The target is a DUF695 domain-containing protein from Nocardioides: MTAKTPYAPVLRTQADVEAAWRHLINPLGWPEPRLWFMFIGRDGVPFPQLGQIEEMPAEIDAEGSENVATMMGQLVGDMGFDRVAFLLCRPGGGSPGASDRRNAAELYAACRAAPVPVEVIHLATDKDFWPMPMDMVSTEVA

The starting design is a 66-residue minibinder: MTREEVIEAFREFLKEVIEIYEEIRKNKDDEEAVERLEEKLEKVFEKYGEKFKNYSSKLRILKKDI

The binder's first helix lies across a largely hydrophobic site formed by target Phe37, Phe47, Met71, Leu75 and Met79, while its strand and an adjoining loop pair with the target backbone at Leu50, Gln52 and Glu54. Every structure here is modelled, and every binding effect is a prediction. Each round alters the parent, the best design so far, which is replaced only when a variant improves on it.

If leucine 62 to phenylalanine is the only difference from the parent, does binding stay the same? No, it is predicted to increase. Both residues sit on the binder's strand against target Trp36 and Gln52, with a backbone hydrogen bond to Leu50. An aromatic ring may fit better beside the tryptophan, and binder Lys64 gains a backbone bond to target Pro48. The swap is kept.

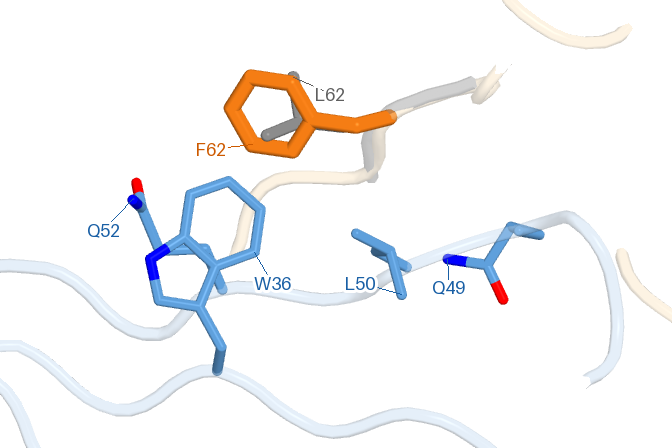
Leucine 62 (gray) to phenylalanine (orange), with target Trp36, Gln49, Leu50 and Gln52 in blue. In every panel, a dashed line is a polar contact in that particular model; the discussion ignores those that don't recur across predictions.

Does leucine 14 to alanine reduce the binder's hold? Yes, the predicted hold drops sharply. The leucine reaches from the first helix to target Phe47 and Met79, whereas the variant cannot be placed reliably. A lone methyl group probably leaves that hydrophobic space unfilled.

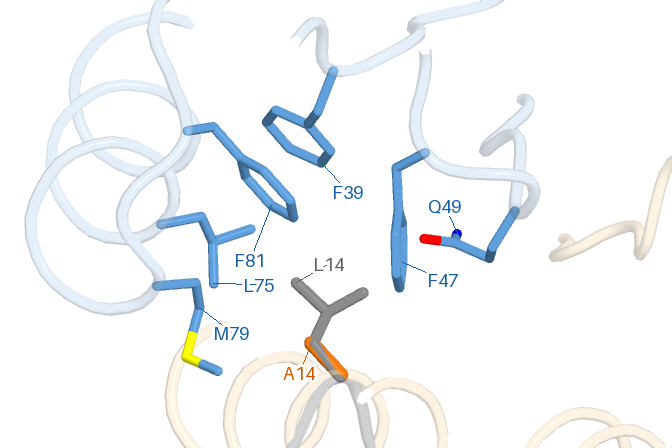
Leucine 14 to alanine, among target Phe39, Phe47, Leu75, Met79 and Phe81.

Would lysine 64 to proline disrupt binding? No, it enhances modelled binding. In this loop, lysine hydrogen-bonds to the backbone of target Leu24 and Pro48. Proline gives up those bonds but rests against both residues and Gln49, and its ring may steady the binder's tail. Pro64 joins the parent.

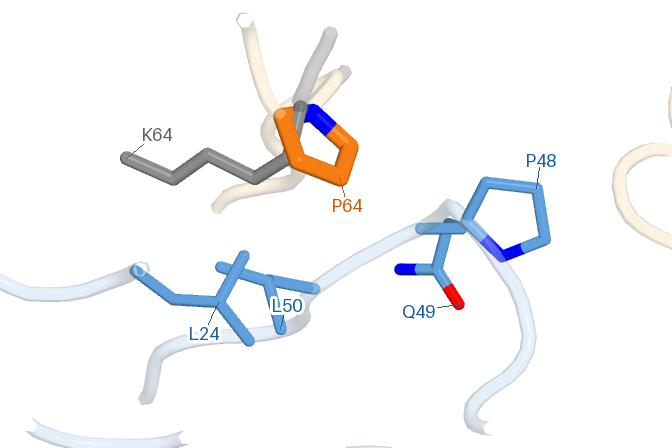
Lysine 64 to proline, beside target Leu24, Pro48, Gln49 and Leu50.

Is aspartate 29 to glutamate worth pursuing? Not for binding, which is predicted to be about unchanged. Neither acid makes lasting contact with the target from this loop, so the parent stands.

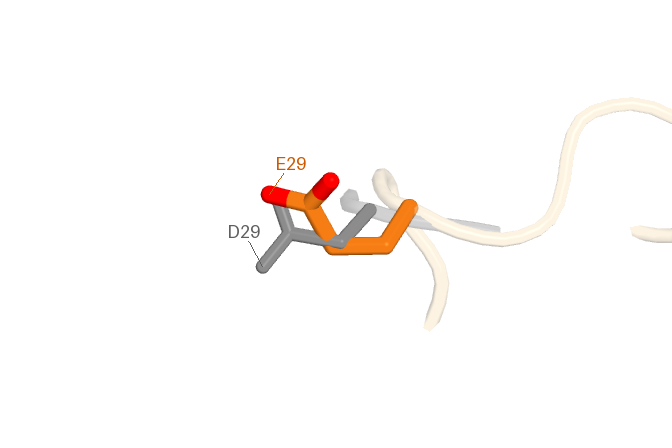
Aspartate 29 to glutamate, with no target residue near enough to draw.

Does lysine 63 to isoleucine make the binder less effective? Yes, far less, by prediction. This loop lysine has no stable partner on the target, and isoleucine only grazes target Gln49. Binder Phe10 and Pro64 lose contact with that glutamine while binder Tyr21 gains a hydrogen bond to it, so the harm may be indirect.

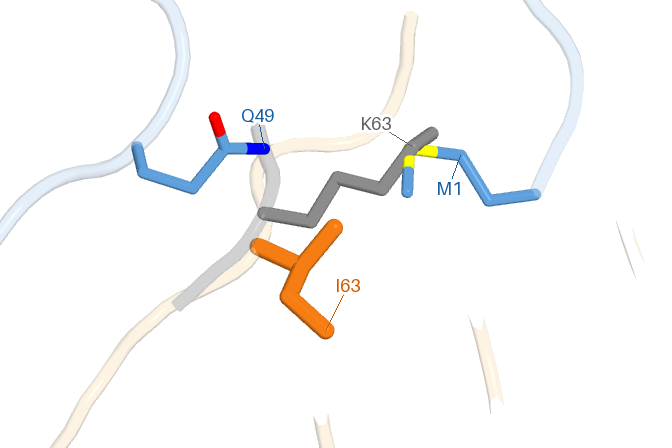
Lysine 63 to isoleucine, with target Met1 and Gln49.

What is your best estimate: does glycine 49 to asparagine strengthen, weaken or preserve binding? It weakens it greatly, by the computed estimate. Neither residue engages the target from the binder's second helix, yet binder Arg11 and Ile18 lose target Met79, and binder Phe10 loses target Gln49. Perhaps the added side chain shifts the helices.

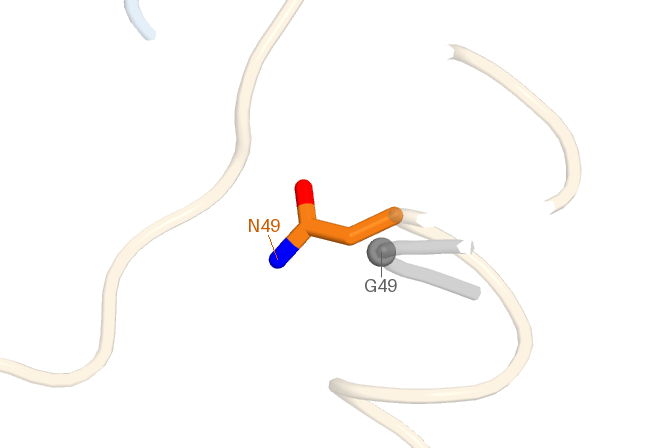
Binder glycine 49 to asparagine, with no target residue in range.

With valine 17 to threonine as the only change, would binding remain the same? No, it is expected to increase. Valine leans on target Phe47 from the first helix, while threonine meets target Gln49 and hydrogen-bonds to it. A similar shape bearing a hydroxyl seems to suit this polar spot. Binder Leu14 and Ile18 also reach target Phe81, and the swap carries forward.

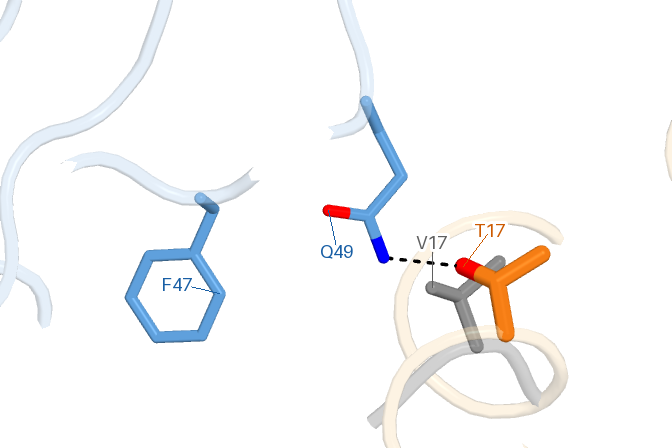
Valine 17 to threonine, next to target Phe47 and Gln49.

May I ask whether isoleucine 18 to arginine loosens the hold? Yes, the modelled hold is reduced. Isoleucine touches target Phe47 and Phe81, while arginine keeps Phe47 and bonds to the backbone of Met79. That gain may be outweighed by hydrogen bonds lost between binder Thr17 and target Gln49, and between binder Phe62 and target Leu50.

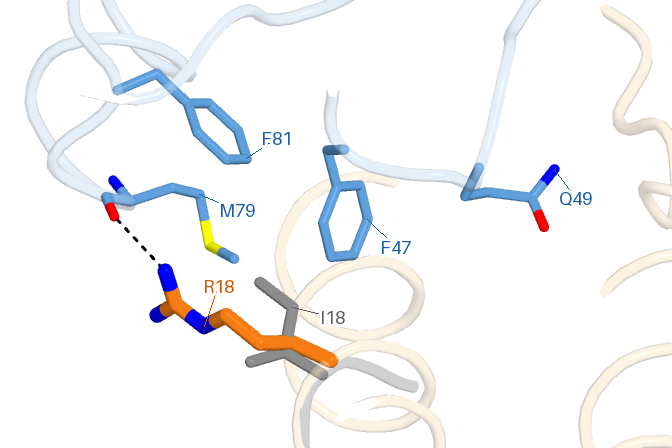
Isoleucine 18 to arginine, with target Phe47, Gln49, Met79 and Phe81.

Would phenylalanine 10 to histidine, together with phenylalanine 13 to alanine, disrupt binding? No, the pair enhances predicted binding. Histidine's smaller ring keeps the contacts with target Phe37, Met71 and Leu75, while alanine all but leaves target Gln49. Binder Arg11 gains a hydrogen bond to target Gln74 and contact with Leu75 and Met79. Less bulk may let the helix settle, though neither swap can be credited alone. Both are kept.

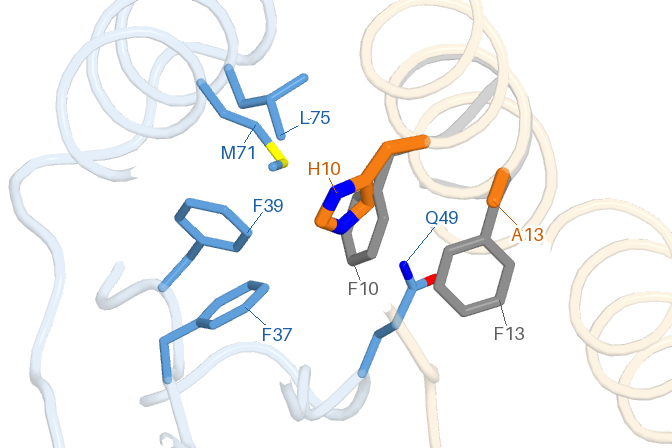
Phenylalanine 10 to histidine and phenylalanine 13 to alanine, with target Phe37, Gln49, Met71 and Leu75.

Is lysine 28 to alanine plus aspartate 29 to glutamate worth pursuing? No, it is predicted to bind worse. Neither original loop residue holds the target, nor does the alanine. Glutamate reaches target Met1, but binder His10 loses target Met71, possibly a poor exchange.

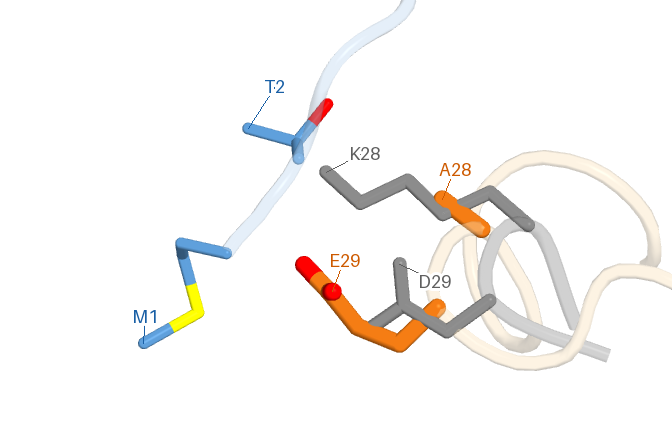
Lysine 28 to alanine and aspartate 29 to glutamate, near target Met1 and Thr2.

On the present parent, does lysine 63 to isoleucine render the binder less effective? Yes, the computed loss is again large. Lysine only brushes target Pro48, yet isoleucine leaves no dependable bound arrangement. So faint a contact does not explain the result.

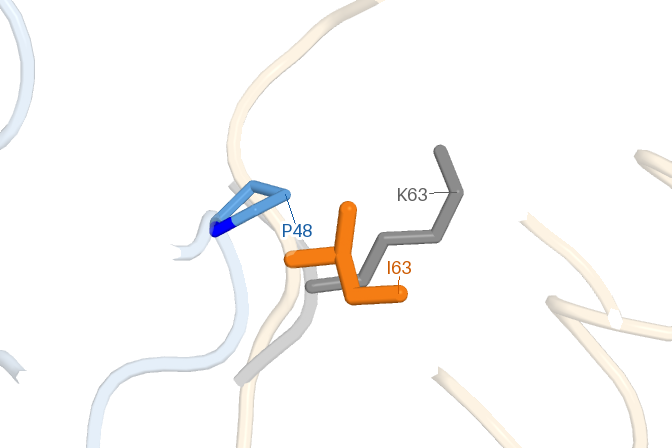
Lysine 63 to isoleucine, beside target Pro48.

Would you estimate that lysine 58 to tyrosine strengthens, weakens or preserves binding? It weakens it severely, in the model. Just before the strand, lysine makes a backbone bond with target Glu54 and a salt bridge with Glu55. Tyrosine merely lies against Glu54, suggesting that this acidic patch prefers a positive charge.

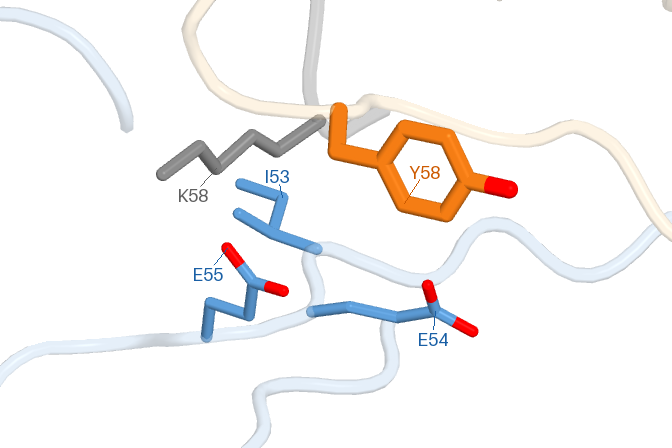
Lysine 58 to tyrosine, with target Ile53, Glu54 and Glu55.

If lysine 28 to alanine comes alone, does binding remain the same? Yes, predicted binding is about level, and the parent stays. Neither residue has a persistent target contact. The earlier paired loss may therefore need both swaps, though glutamate 29 has been tried alone only on an older parent.

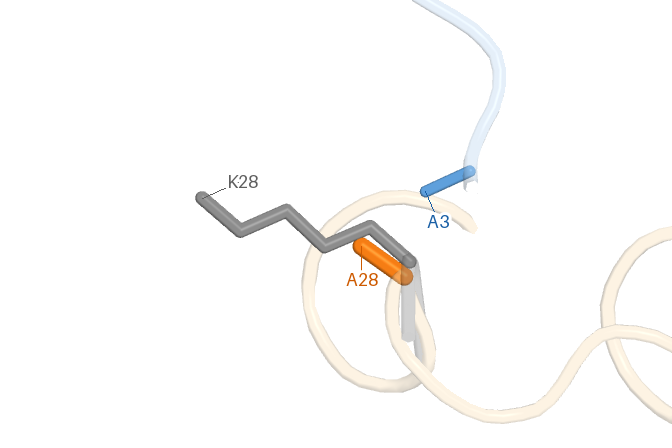
Lysine 28 to alanine, near target Ala3.

Does arginine 3 to leucine reduce the hold on the target? Yes, the expected hold is much weaker. At the start of the first helix, arginine hydrogen-bonds to target Asn67. Leucine touches target Asn67 and Thr70, but its side chain cannot make that bond. Binder Lys58 also loses its salt bridge, hinting that the arginine helps seat the whole binder.

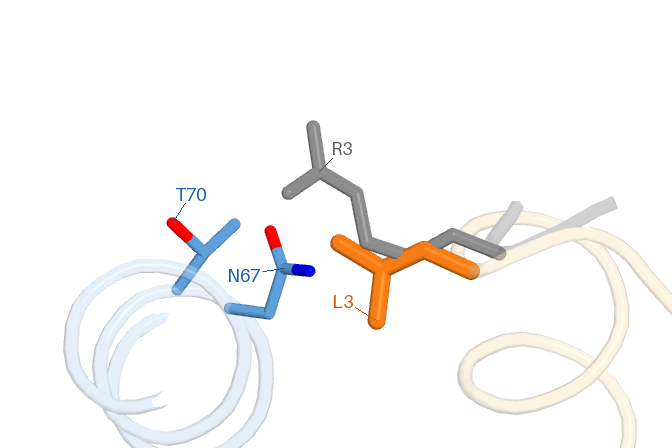
Arginine 3 to leucine, with target Asn67 and Thr70.

Would glutamate 31 to tryptophan disrupt binding? No, modelled binding looks undisturbed. Neither side chain settles against the target from this second-helix position, and the swap is not kept.

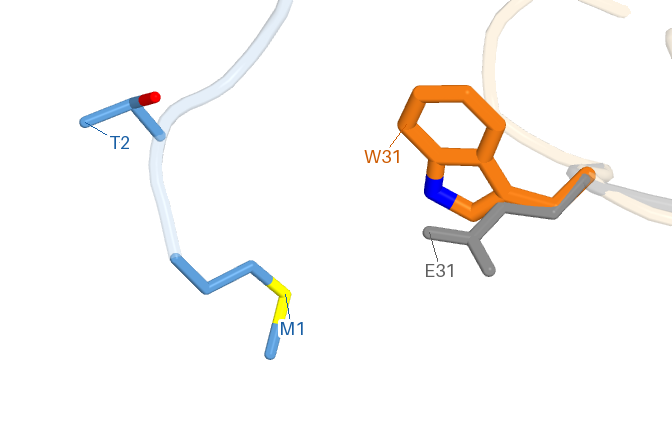
Glutamate 31 to tryptophan, near target Met1 and Thr2.

Is arginine 3 to leucine with histidine 10 to threonine worth pursuing? No, it is predicted to bind far worse. The parent's residues contact target Asn67, Phe37, Met71 and Leu75, while the variant has no trustworthy placement. Since the leucine swap is already very costly alone, threonine's share is unknown.

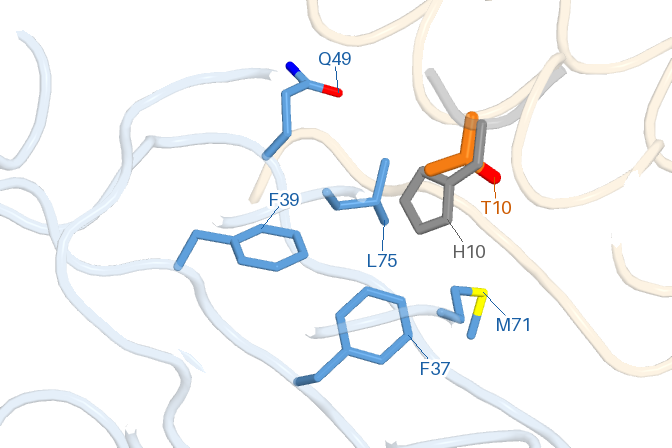
Histidine 10 to threonine, among target Phe37, Phe39, Gln49, Met71 and Leu75.

Does arginine 11 to leucine make the binder less effective? Yes, much less, as computed. Arginine hydrogen-bonds to target Gln74, forms a salt bridge with Asp78 and lies along Leu75 and Met79. With leucine the complex becomes uncertain, probably because a hydrocarbon can replace neither polar link.

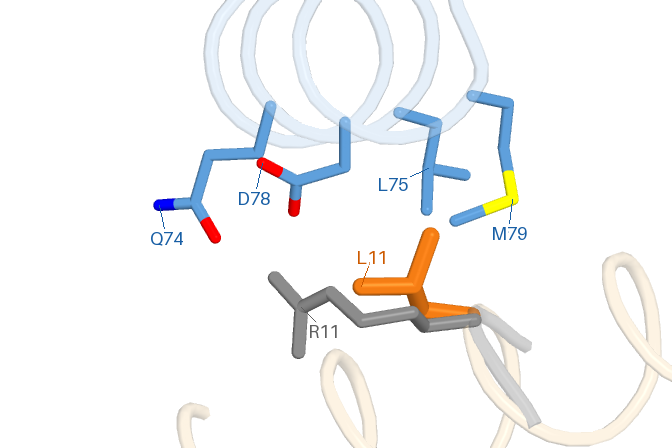
Arginine 11 to leucine, overlaid on the parent's pose, with target Gln74, Leu75, Asp78 and Met79.

What would you estimate for isoleucine 7 to tryptophan: stronger, weaker or preserved binding? Far weaker, by this prediction. Isoleucine fits against Met71 and Gln74 on the target's helix. The variant finds no convincing position, perhaps because tryptophan is too bulky for the space between the helices.

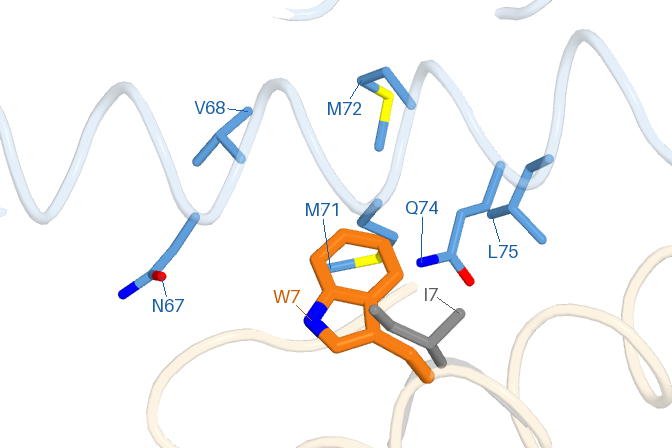
Isoleucine 7 to tryptophan, overlaid on the parent's pose, with target Asn67, Met71, Gln74 and Leu75.

The best design overall is: MTREEVIEAHREALKETIEIYEEIRKNKDDEEAVERLEEKLEKVFEKYGEKFKNYSSKLRIFKPDI

It carries His10, Ala13, Thr17, Phe62 and Pro64, and is predicted to bind far better than the start, with a confidently modelled interface.

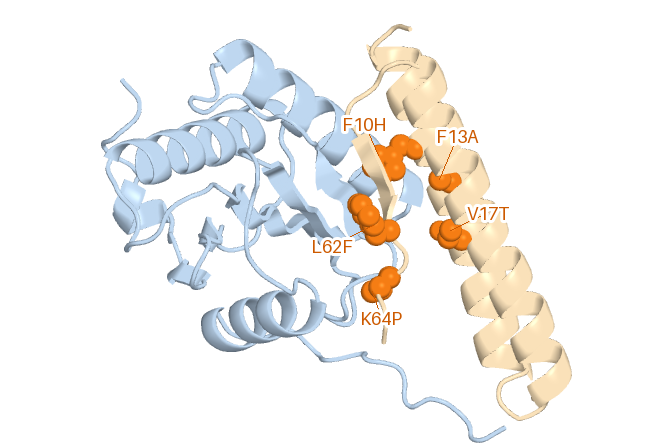
The final complex, with the target pale blue, the binder pale orange and the changed side chains as orange spheres.

So what does this target want? Along the binder's first helix, the predictions favor medium-sized hydrophobic side chains at 7, 14 and 18, facing the target's methionines and phenylalanines. They favor polar partners around these: binder Arg3 for target Asn67, binder Arg11 for target Gln74 and Asp78, and binder Thr17 for target Gln49. Binder His10 and Ala13 are favored as a pair. Around the binder's strand, they favor intact backbone pairing, a positive charge at 58, an aromatic ring at 62 and proline at 64.

The predictions argue against shrinking binder position 14, crowding 7, charging 18, or trading the positive residues at 3, 11 and 58 for hydrophobic ones. They also disfavor asparagine at binder position 49 and isoleucine at 63, even though both positions make little or no contact with the target.